The target is a TonB family protein from Verrucomicrobiota, possibly a single domain of it: MDGTNTARGRPSGSAASSQPAWYGSMLHDRFFGEWVQPKTALPTGAKMSTLVQLRIESDGRVSIFTIARSSGNIVVDESVAAVAKRVTRVDPPPAGLAIAGHYDVKINFELSVE

The starting design is a minibinder of 64 residues: MSEEERLEREFAEAQIEWFRAYMRARKRNPKLRGGYARITGDASMSDEEFLALIEEIKREVEEE

Predicted complex (target, then binder):
Amino acid sequence: MDGTNTARGRPSGSAASSQPAWYGSMLHDRFFGEWVQPKTALPTGAKMSTLVQLRIESDGRVSIFTIARSSGNIVVDESVAAVAKRVTRVDPPPAGLAIAGHYDVKINFELSVE
Amino acid sequence: MSEEERLEREFAEAQIEWFRAYMRARKRNPKLRGGYARITGDASMSDEEFLALIEEIKREVEEE
């Protein structure tokens, strides 16, 4: 009860319609949390993004991680590709999202040097 | 519509609303500014459509 802040966004799982929102938040935390942004290699004001297509298997394994659209900067793209080496497994998709045995998602990793 | 289609639509809608809420929070709290990752749950959306949607939401929140 009083551990909601200390639980760091662990949902109670109380409503079926809220599970898709939780799953998206979990994916964000896993992939963004492992991303080491190479901001020191970029000029102030730079804004670029790397678009990734990935496949999550019904057991949570990340079986495909592909840069679908390069940022135009190899250092940024490599920093995003490195996330794939760190995040090889995530929480399994809710049963209804992976009926085909996998769940395909897109993630846009946007870097902004302020 | 099938159960799969309904859940995928709900997931995609939830990601849009999450992103909108995040952009509003980011506008209010400079500590959240910087890089981020954004997710769509609609695998049928093309790359161009997804990127355009992200920019549209940024613009809508910026104009609030």

The site has a helical part, including target P20, Y23, L27 and H28, and an exposed strand running through target K106, N108 and E110. The binder's first helix lies against the helical part and a loop carrying target G96, L97 and I99. Its strand pairs with the target's strand, and its second helix covers that pairing and reaches target L51.

Every structure and binding outcome here comes from computation rather than experiment. Each mutant is compared with the parent sequence, meaning the best design so far, and changes are always in the binder.

We begin with M to D at position 45 and L to I at position 51. Loop residue M45 grazes target K106, while the binder's L51, in the second helix, rests on target L51, R69 and N108. The pair is predicted to be neutral for binding, so the parent stays. D45 forms a backbone hydrogen bond to K106, but I51 only brushes R69 and N108. A gain may be offsetting a loss.

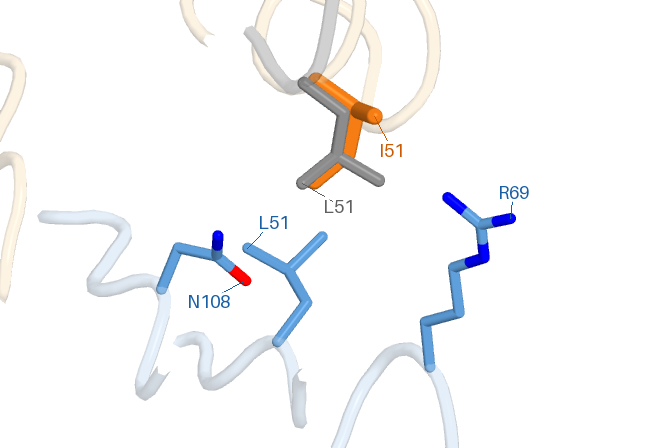
L to I at position 51 beside target L51, R69 and N108, with the old side chain gray, the new one orange and target residues blue. In every panel, a dashed line is a polar contact in that particular model; the text follows the consensus of the predictions, so the two can differ.

Next come E to Q at position 4 and R to A at position 38. E4, in the first helix, touches target I99, and R38 pairs its backbone with target N108. For this mutant, the predicted strength of binding grows greatly, and it becomes the parent sequence. Both contacts persist, so they do not explain the gain. Removing a charge beside hydrophobic I99 could help, as could shortening a long, flexible side chain on the strand, but neither change is tested alone.

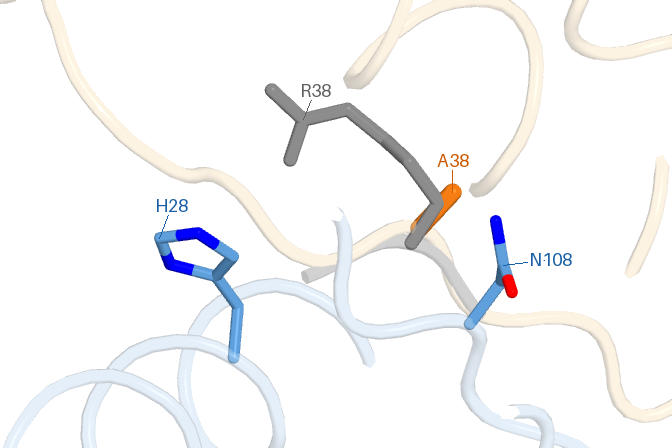
R to A at position 38, with target H28 and N108.

Now consider F to L at position 50, where the ring in the second helix lies against target L51 and K106. Modelled with the target, this mutant is seemingly a weaker binder and is set aside. L50 reaches only K106, and binder T40 loses its packing against that lysine. Leucine is hydrophobic too, but probably too small to fill the same space.

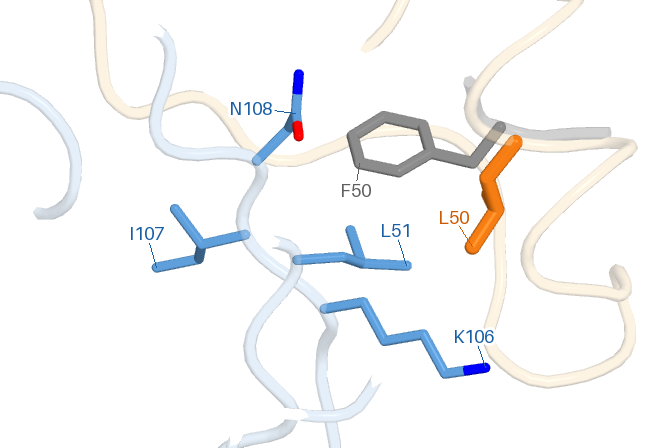
F to L at position 50, with target L51, K106, I107 and N108.

Take G to Q at position 35 with S to E at position 46, both in loops. G35 makes a backbone hydrogen bond to target Q37, and S46 skims target K106. As a result of these changes, predicted affinity is lost, and the parent stands. Q35 trades the hydrogen bond for packing against target W35 and Q37, while E46 forms no salt bridge with K106. The loop may need glycine's backbone freedom, though either change could be responsible.

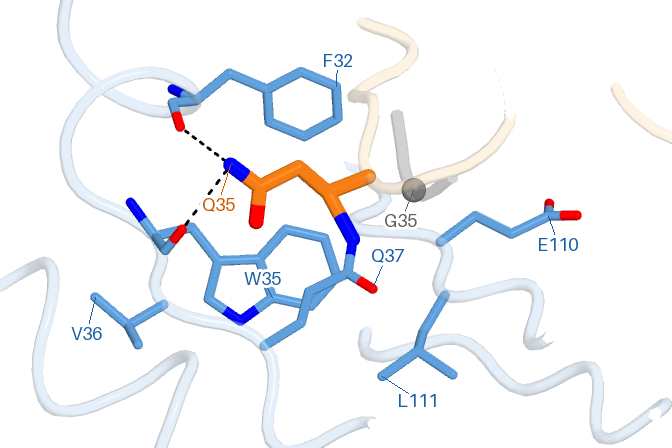
G to Q at position 35, with target F32, W35, Q37 and L111.

Another mutant has R to Y at position 33 and Y to Q at position 36. Loop residue R33 lightly touches target K39 and E114. Y36 meets target E110 through backbone pairing, a further hydrogen bond and packing. The combination is predicted to be unfavorable for binding and is dropped. Y33 settles against E114, and Q36 keeps the pairing and packing but not the further hydrogen bond. That loss may matter, as may removing a positive charge near E114.

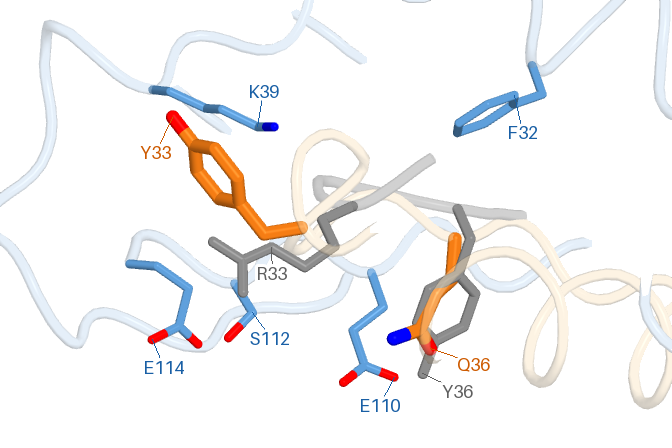
R to Y at position 33 and Y to Q at position 36, with target K39, E110 and E114.

In the first helix, we turn to L to I at position 7, which sits against target G96. The computed strength of binding grows, and this mutant becomes the parent, carrying Q4, I7 and A38. I7 still meets G96, while binder F11 gains target Q19 and binder A14 leaves target A21. The differently branched side chain may seat the helix more snugly.

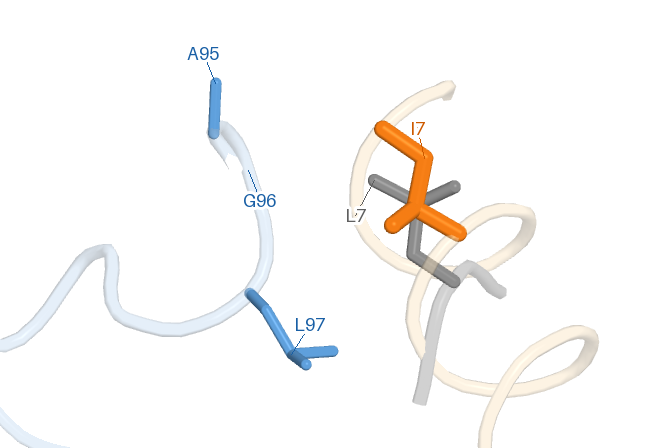
L to I at position 7, with target A95, G96 and L97.

Along the same helix are F to M at position 11 and A to V at position 14. F11 nestles among target Q19, P20, Y23, P94 and L97, and A14 touches P20. In the modelled complex, this mutant appears to bind more weakly and is not kept. M11 loses Q19 and P94, and V14 meets target A21 instead of P20. Methionine may fill the pocket less fully than a flat ring, or valine may nudge the helix aside.

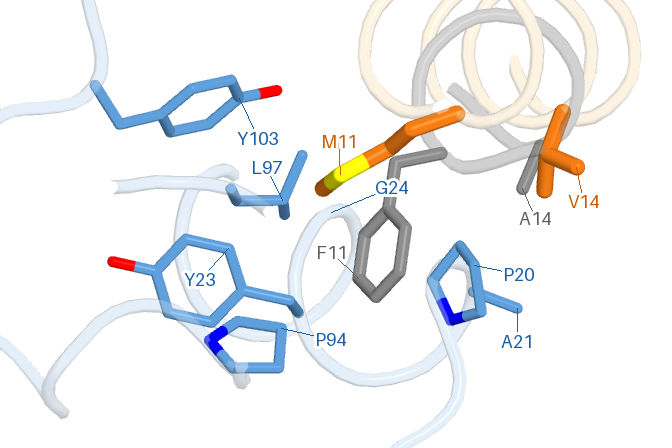
F to M at position 11 and A to V at position 14, with target P20, A21, Y23, P94 and L97.

Consider I to P at position 7 with T to N at position 40. I7 contacts target G96, while T40 both pairs with and leans on target K106. Much predicted affinity is lost, so the parent remains. P7 still touches G96, but binder F11 shifts off target Q19 and P94, and N40 keeps only the backbone pairing. Proline tends to disrupt helices and asparagine suits strands less than threonine does, so both may contribute.

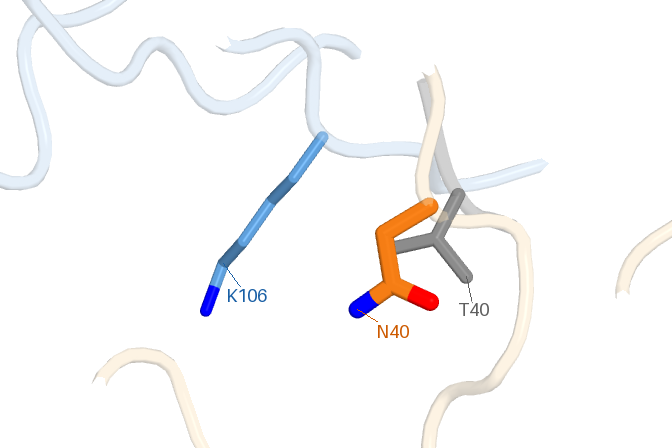
T to N at position 40, with target K106.

Next are E to I at position 10 and I to L at position 54. E10 touches target P20, and I54, in the second helix, touches target N108. Together the changes are computed to be about neutral for binding, and the parent stays. Each new residue keeps its predecessor's partner. These positions seem to allow some latitude, unless opposing effects cancel.

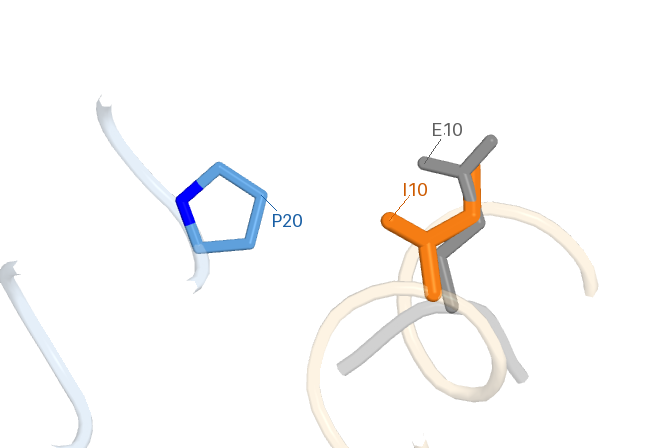
E to I at position 10, with target P20.

We return to the glycine whose backbone bonds to target Q37, with G to Y at position 35. The predicted strength of binding shrinks sharply, and the mutant is discarded. Y35 lies against target F32, W35, Q37 and L111, but the hydrogen bond disappears. Binder A37 also loses target F32, and binder Q15 its hydrogen bond to target Y103. As with glutamine here, added packing seems a poor exchange for the loop geometry that glycine allows.

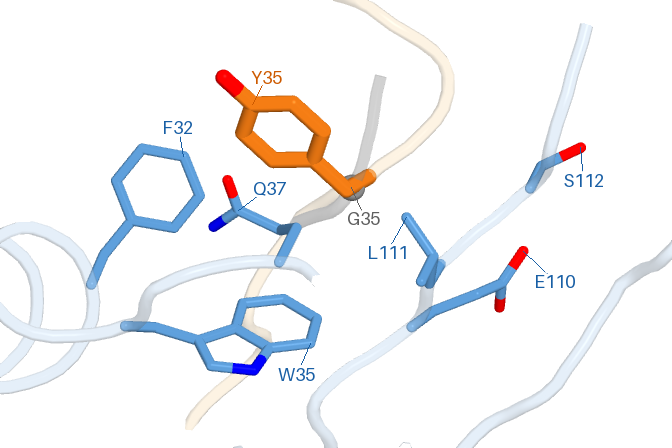
G to Y at position 35, with target F32, W35, Q37 and L111.

On the binder's strand comes A to Y at position 37, where the methyl group meets target F32 and F109. As modelled, this mutant looks like a weaker binder and is passed over. Y37 reaches target H28, F31, F32, W35, I107 and F109, and hydrogen bonds to the backbone of F31 and F32. These richer contacts do not explain the decline, although fitting so large a ring may cause strain.

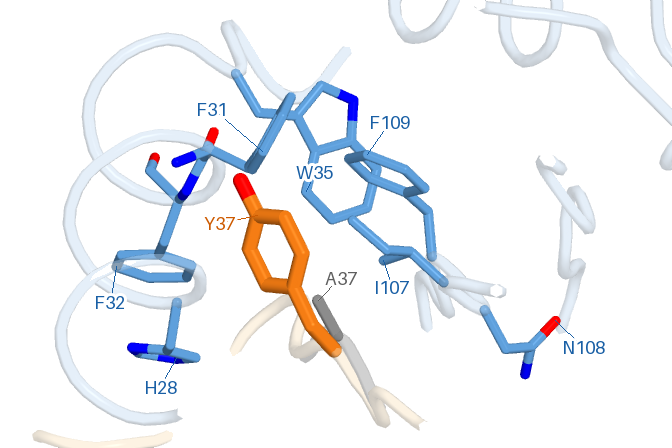
A to Y at position 37, with target H28, F31, F32, W35, I107 and F109.

Now take Q to L at position 15 with F to D at position 50. Q15, in the first helix, hydrogen bonds to target Y103, and F50 covers target L51 and K106. Predicted affinity falls steeply, and the parent is retained. The model cannot place this mutant reliably, so its contacts are unknown. Leucine's side chain cannot hydrogen bond, and aspartate puts a charge where a hydrophobic ring sat. Either could be costly.

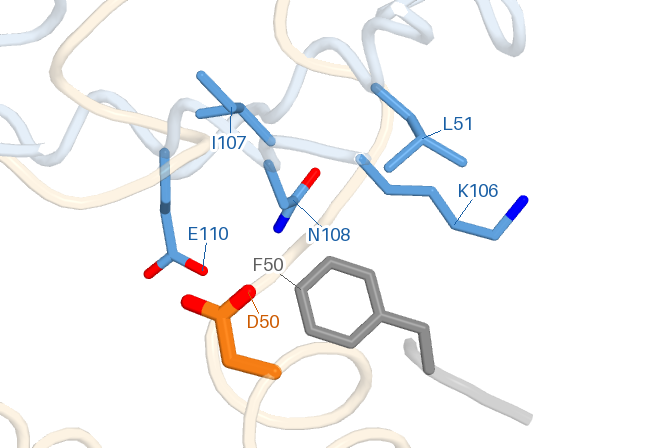
F to D at position 50, laid onto the parent's pose, with target L51, K106 and N108.

Another pairing is I to R at position 39 with F to L at position 50. Strand residue I39 fits against target L27, H28 and I107, and F50 against target L51 and K106. This is predicted to be highly unfavorable for binding and is not adopted. No dependable arrangement of the complex emerges. L50 alone cost less in an earlier parent, suggesting that arginine adds a penalty by bringing charge into a largely hydrophobic patch.

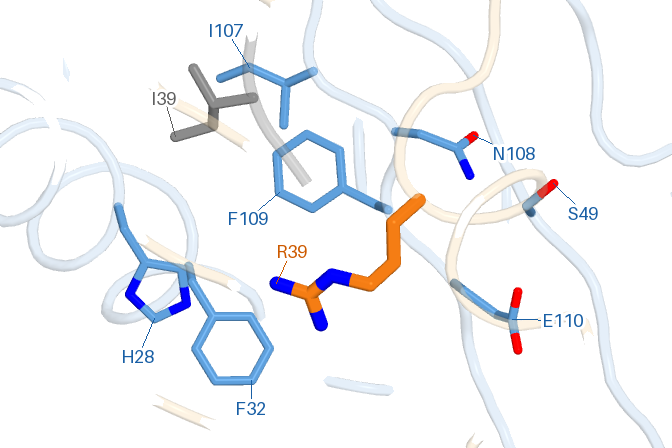
I to R at position 39, laid onto the parent's pose, with target H28, F32, I107 and F109.

F to Y at position 50 adds a hydroxyl to the ring that contacts target L51 and K106. The computed strength of binding shrinks greatly, leaving the parent in place. Y50 keeps those partners and adds target N108, but binder I54 loses N108 and binder Q15 loses target Y103. The hydroxyl may force the binder to reseat. With leucine also faring worse, the position seems sensitive to both size and polarity.

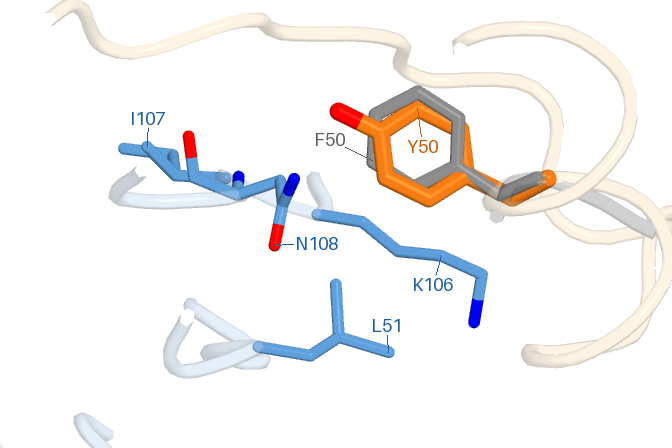
F to Y at position 50, with target L51, K106 and N108.

Next door is L to F at position 51, where the binder's leucine meets target L51, R69 and N108. Modelled in complex, this mutant is seemingly a much weaker binder and is dropped. F51 keeps the same partners, and binder E55 even gains a salt bridge with target K47. The contacts leave the result unexplained. Since isoleucine was tolerated in a double mutant, the ring may simply be too bulky.

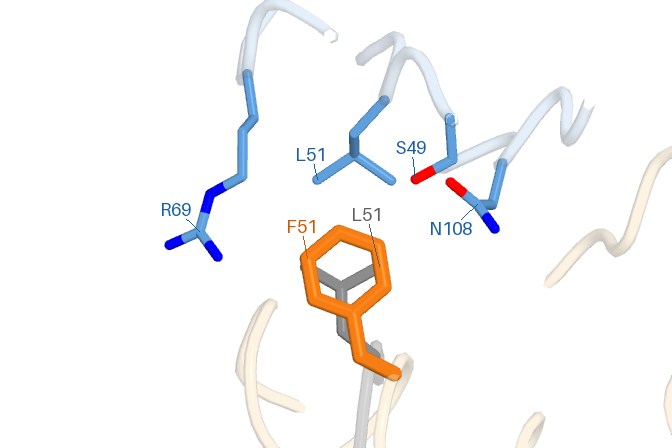
L to F at position 51, with target S49, L51, R69 and N108.

Consider F to Y at position 11 with I to M at position 39. F11 occupies the pocket of target Q19, P20, Y23, P94 and L97, and I39 contacts target L27, H28 and I107. A great deal of predicted affinity is lost, and the parent holds. Y11 hydrogen bonds to the backbone of Q19 and M39 keeps isoleucine's partners, but binder Q15 no longer bonds to target Y103. The hydroxyl may displace the helix, or flexible methionine may support the strand less well.

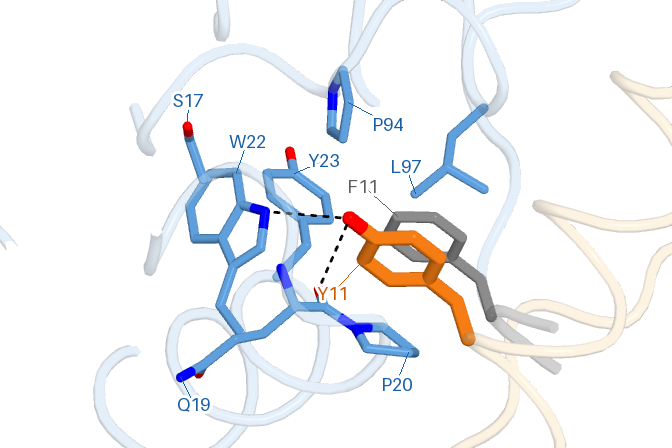
F to Y at position 11, with target Q19, P20, Y23, P94 and L97.

Here Q to E at position 15 accompanies L to F at position 51. Q15 bonds to target Y103, and the binder's L51 rests on target L51, R69 and N108. The pair is computed to be unfavorable for binding and is not kept. Both new residues retain these contacts. The decline is smaller than with F51 alone, so glutamate may compensate in part, though it is never tested by itself.

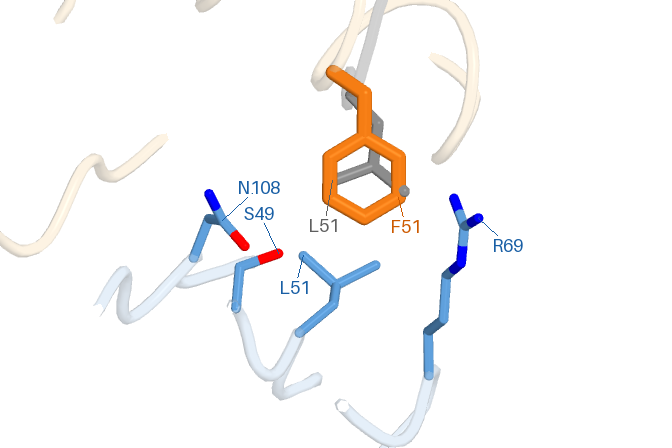
L to F at position 51, in the mutant also carrying E15, with target L51, R69 and N108.

Then come A to T at position 14 and E to W at position 55. A14 touches target P20, and E55, in the second helix, sits near the like charge of target E110. The predicted strength of binding shrinks markedly, so the parent is unchanged. W55 finds no lasting partner, T14 moves to target A21, and binder F11 loses target Q19 and P94. Valine at position 14 made the same move, hinting that branched side chains shift the helix, though tryptophan may share the blame.

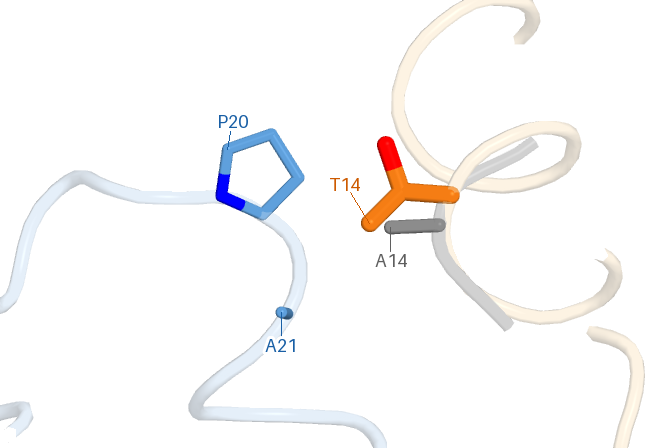
A to T at position 14, with target P20 and A21.

Take E to K at position 8, a first-helix residue that just brushes target L97. In the model, this mutant appears to be a far weaker binder and is set aside. K8 lies against target I99, while binder F11 slips off target Q19 and P94 and binder Q15 loses its bond to target Y103. Reversing the charge may reposition the helix, so even a residue with little direct contact can matter.

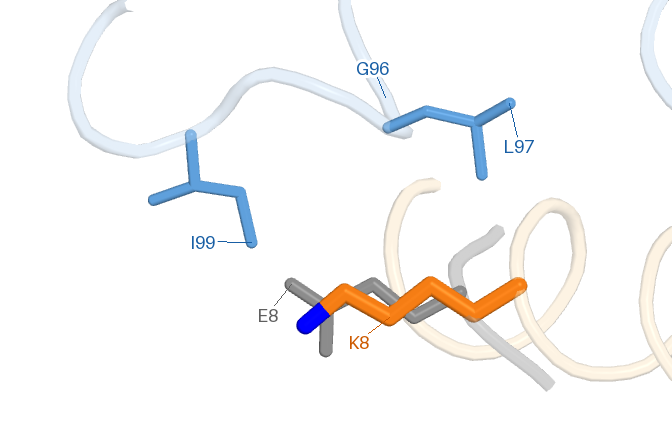
E to K at position 8, with target G96, L97 and I99.

The best design overall carries E to Q at position 4, L to I at position 7 and R to A at position 38. Its interface is modelled with confidence, and it is predicted to bind far better than the start: MSEQERIEREFAEAQIEWFRAYMRARKRNPKLRGGYAAITGDASMSDEEFLALIEEIKREVEEE

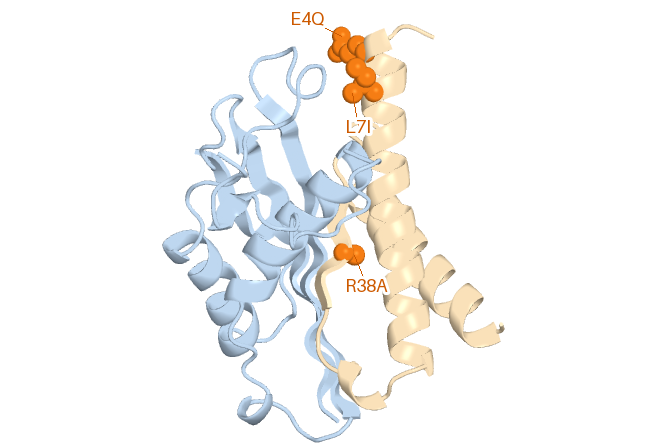
The whole final complex, with the target pale blue, the binder pale orange and side chains that differ from the start as orange spheres.

For this target, the predictions favor a binder strand whose Y36, A38 and T40 pair with target E110, N108 and K106. Between them, they favor a small residue at position 37 and isoleucine at 39, against target L27, H28 and I107. Glycine is preferred at position 35, keeping the backbone bond to target Q37.

In the first helix, they favor phenylalanine at position 11 in the pocket around target P20, Y23 and L97, isoleucine at 7, glutamate over lysine at 8, alanine at 14, and a hydrogen-bonding partner for target Y103 at 15. Q4 and A38 are supported only as a pair, and the preferences at 11, 14, 15, 36, 39 and 40 also rest on double mutants. In the second helix, they favor phenylalanine at position 50 and an aliphatic side chain at 51, over target L51, with binder D47 and K58 forming salt bridges to target K106 and E110.

The predictions argue against charges in the hydrophobic patches, proline within the first helix, hydroxyls on the interface phenylalanines, and large rings at positions 35, 37 and 51. On this surface they reward a close fit more than added contacts.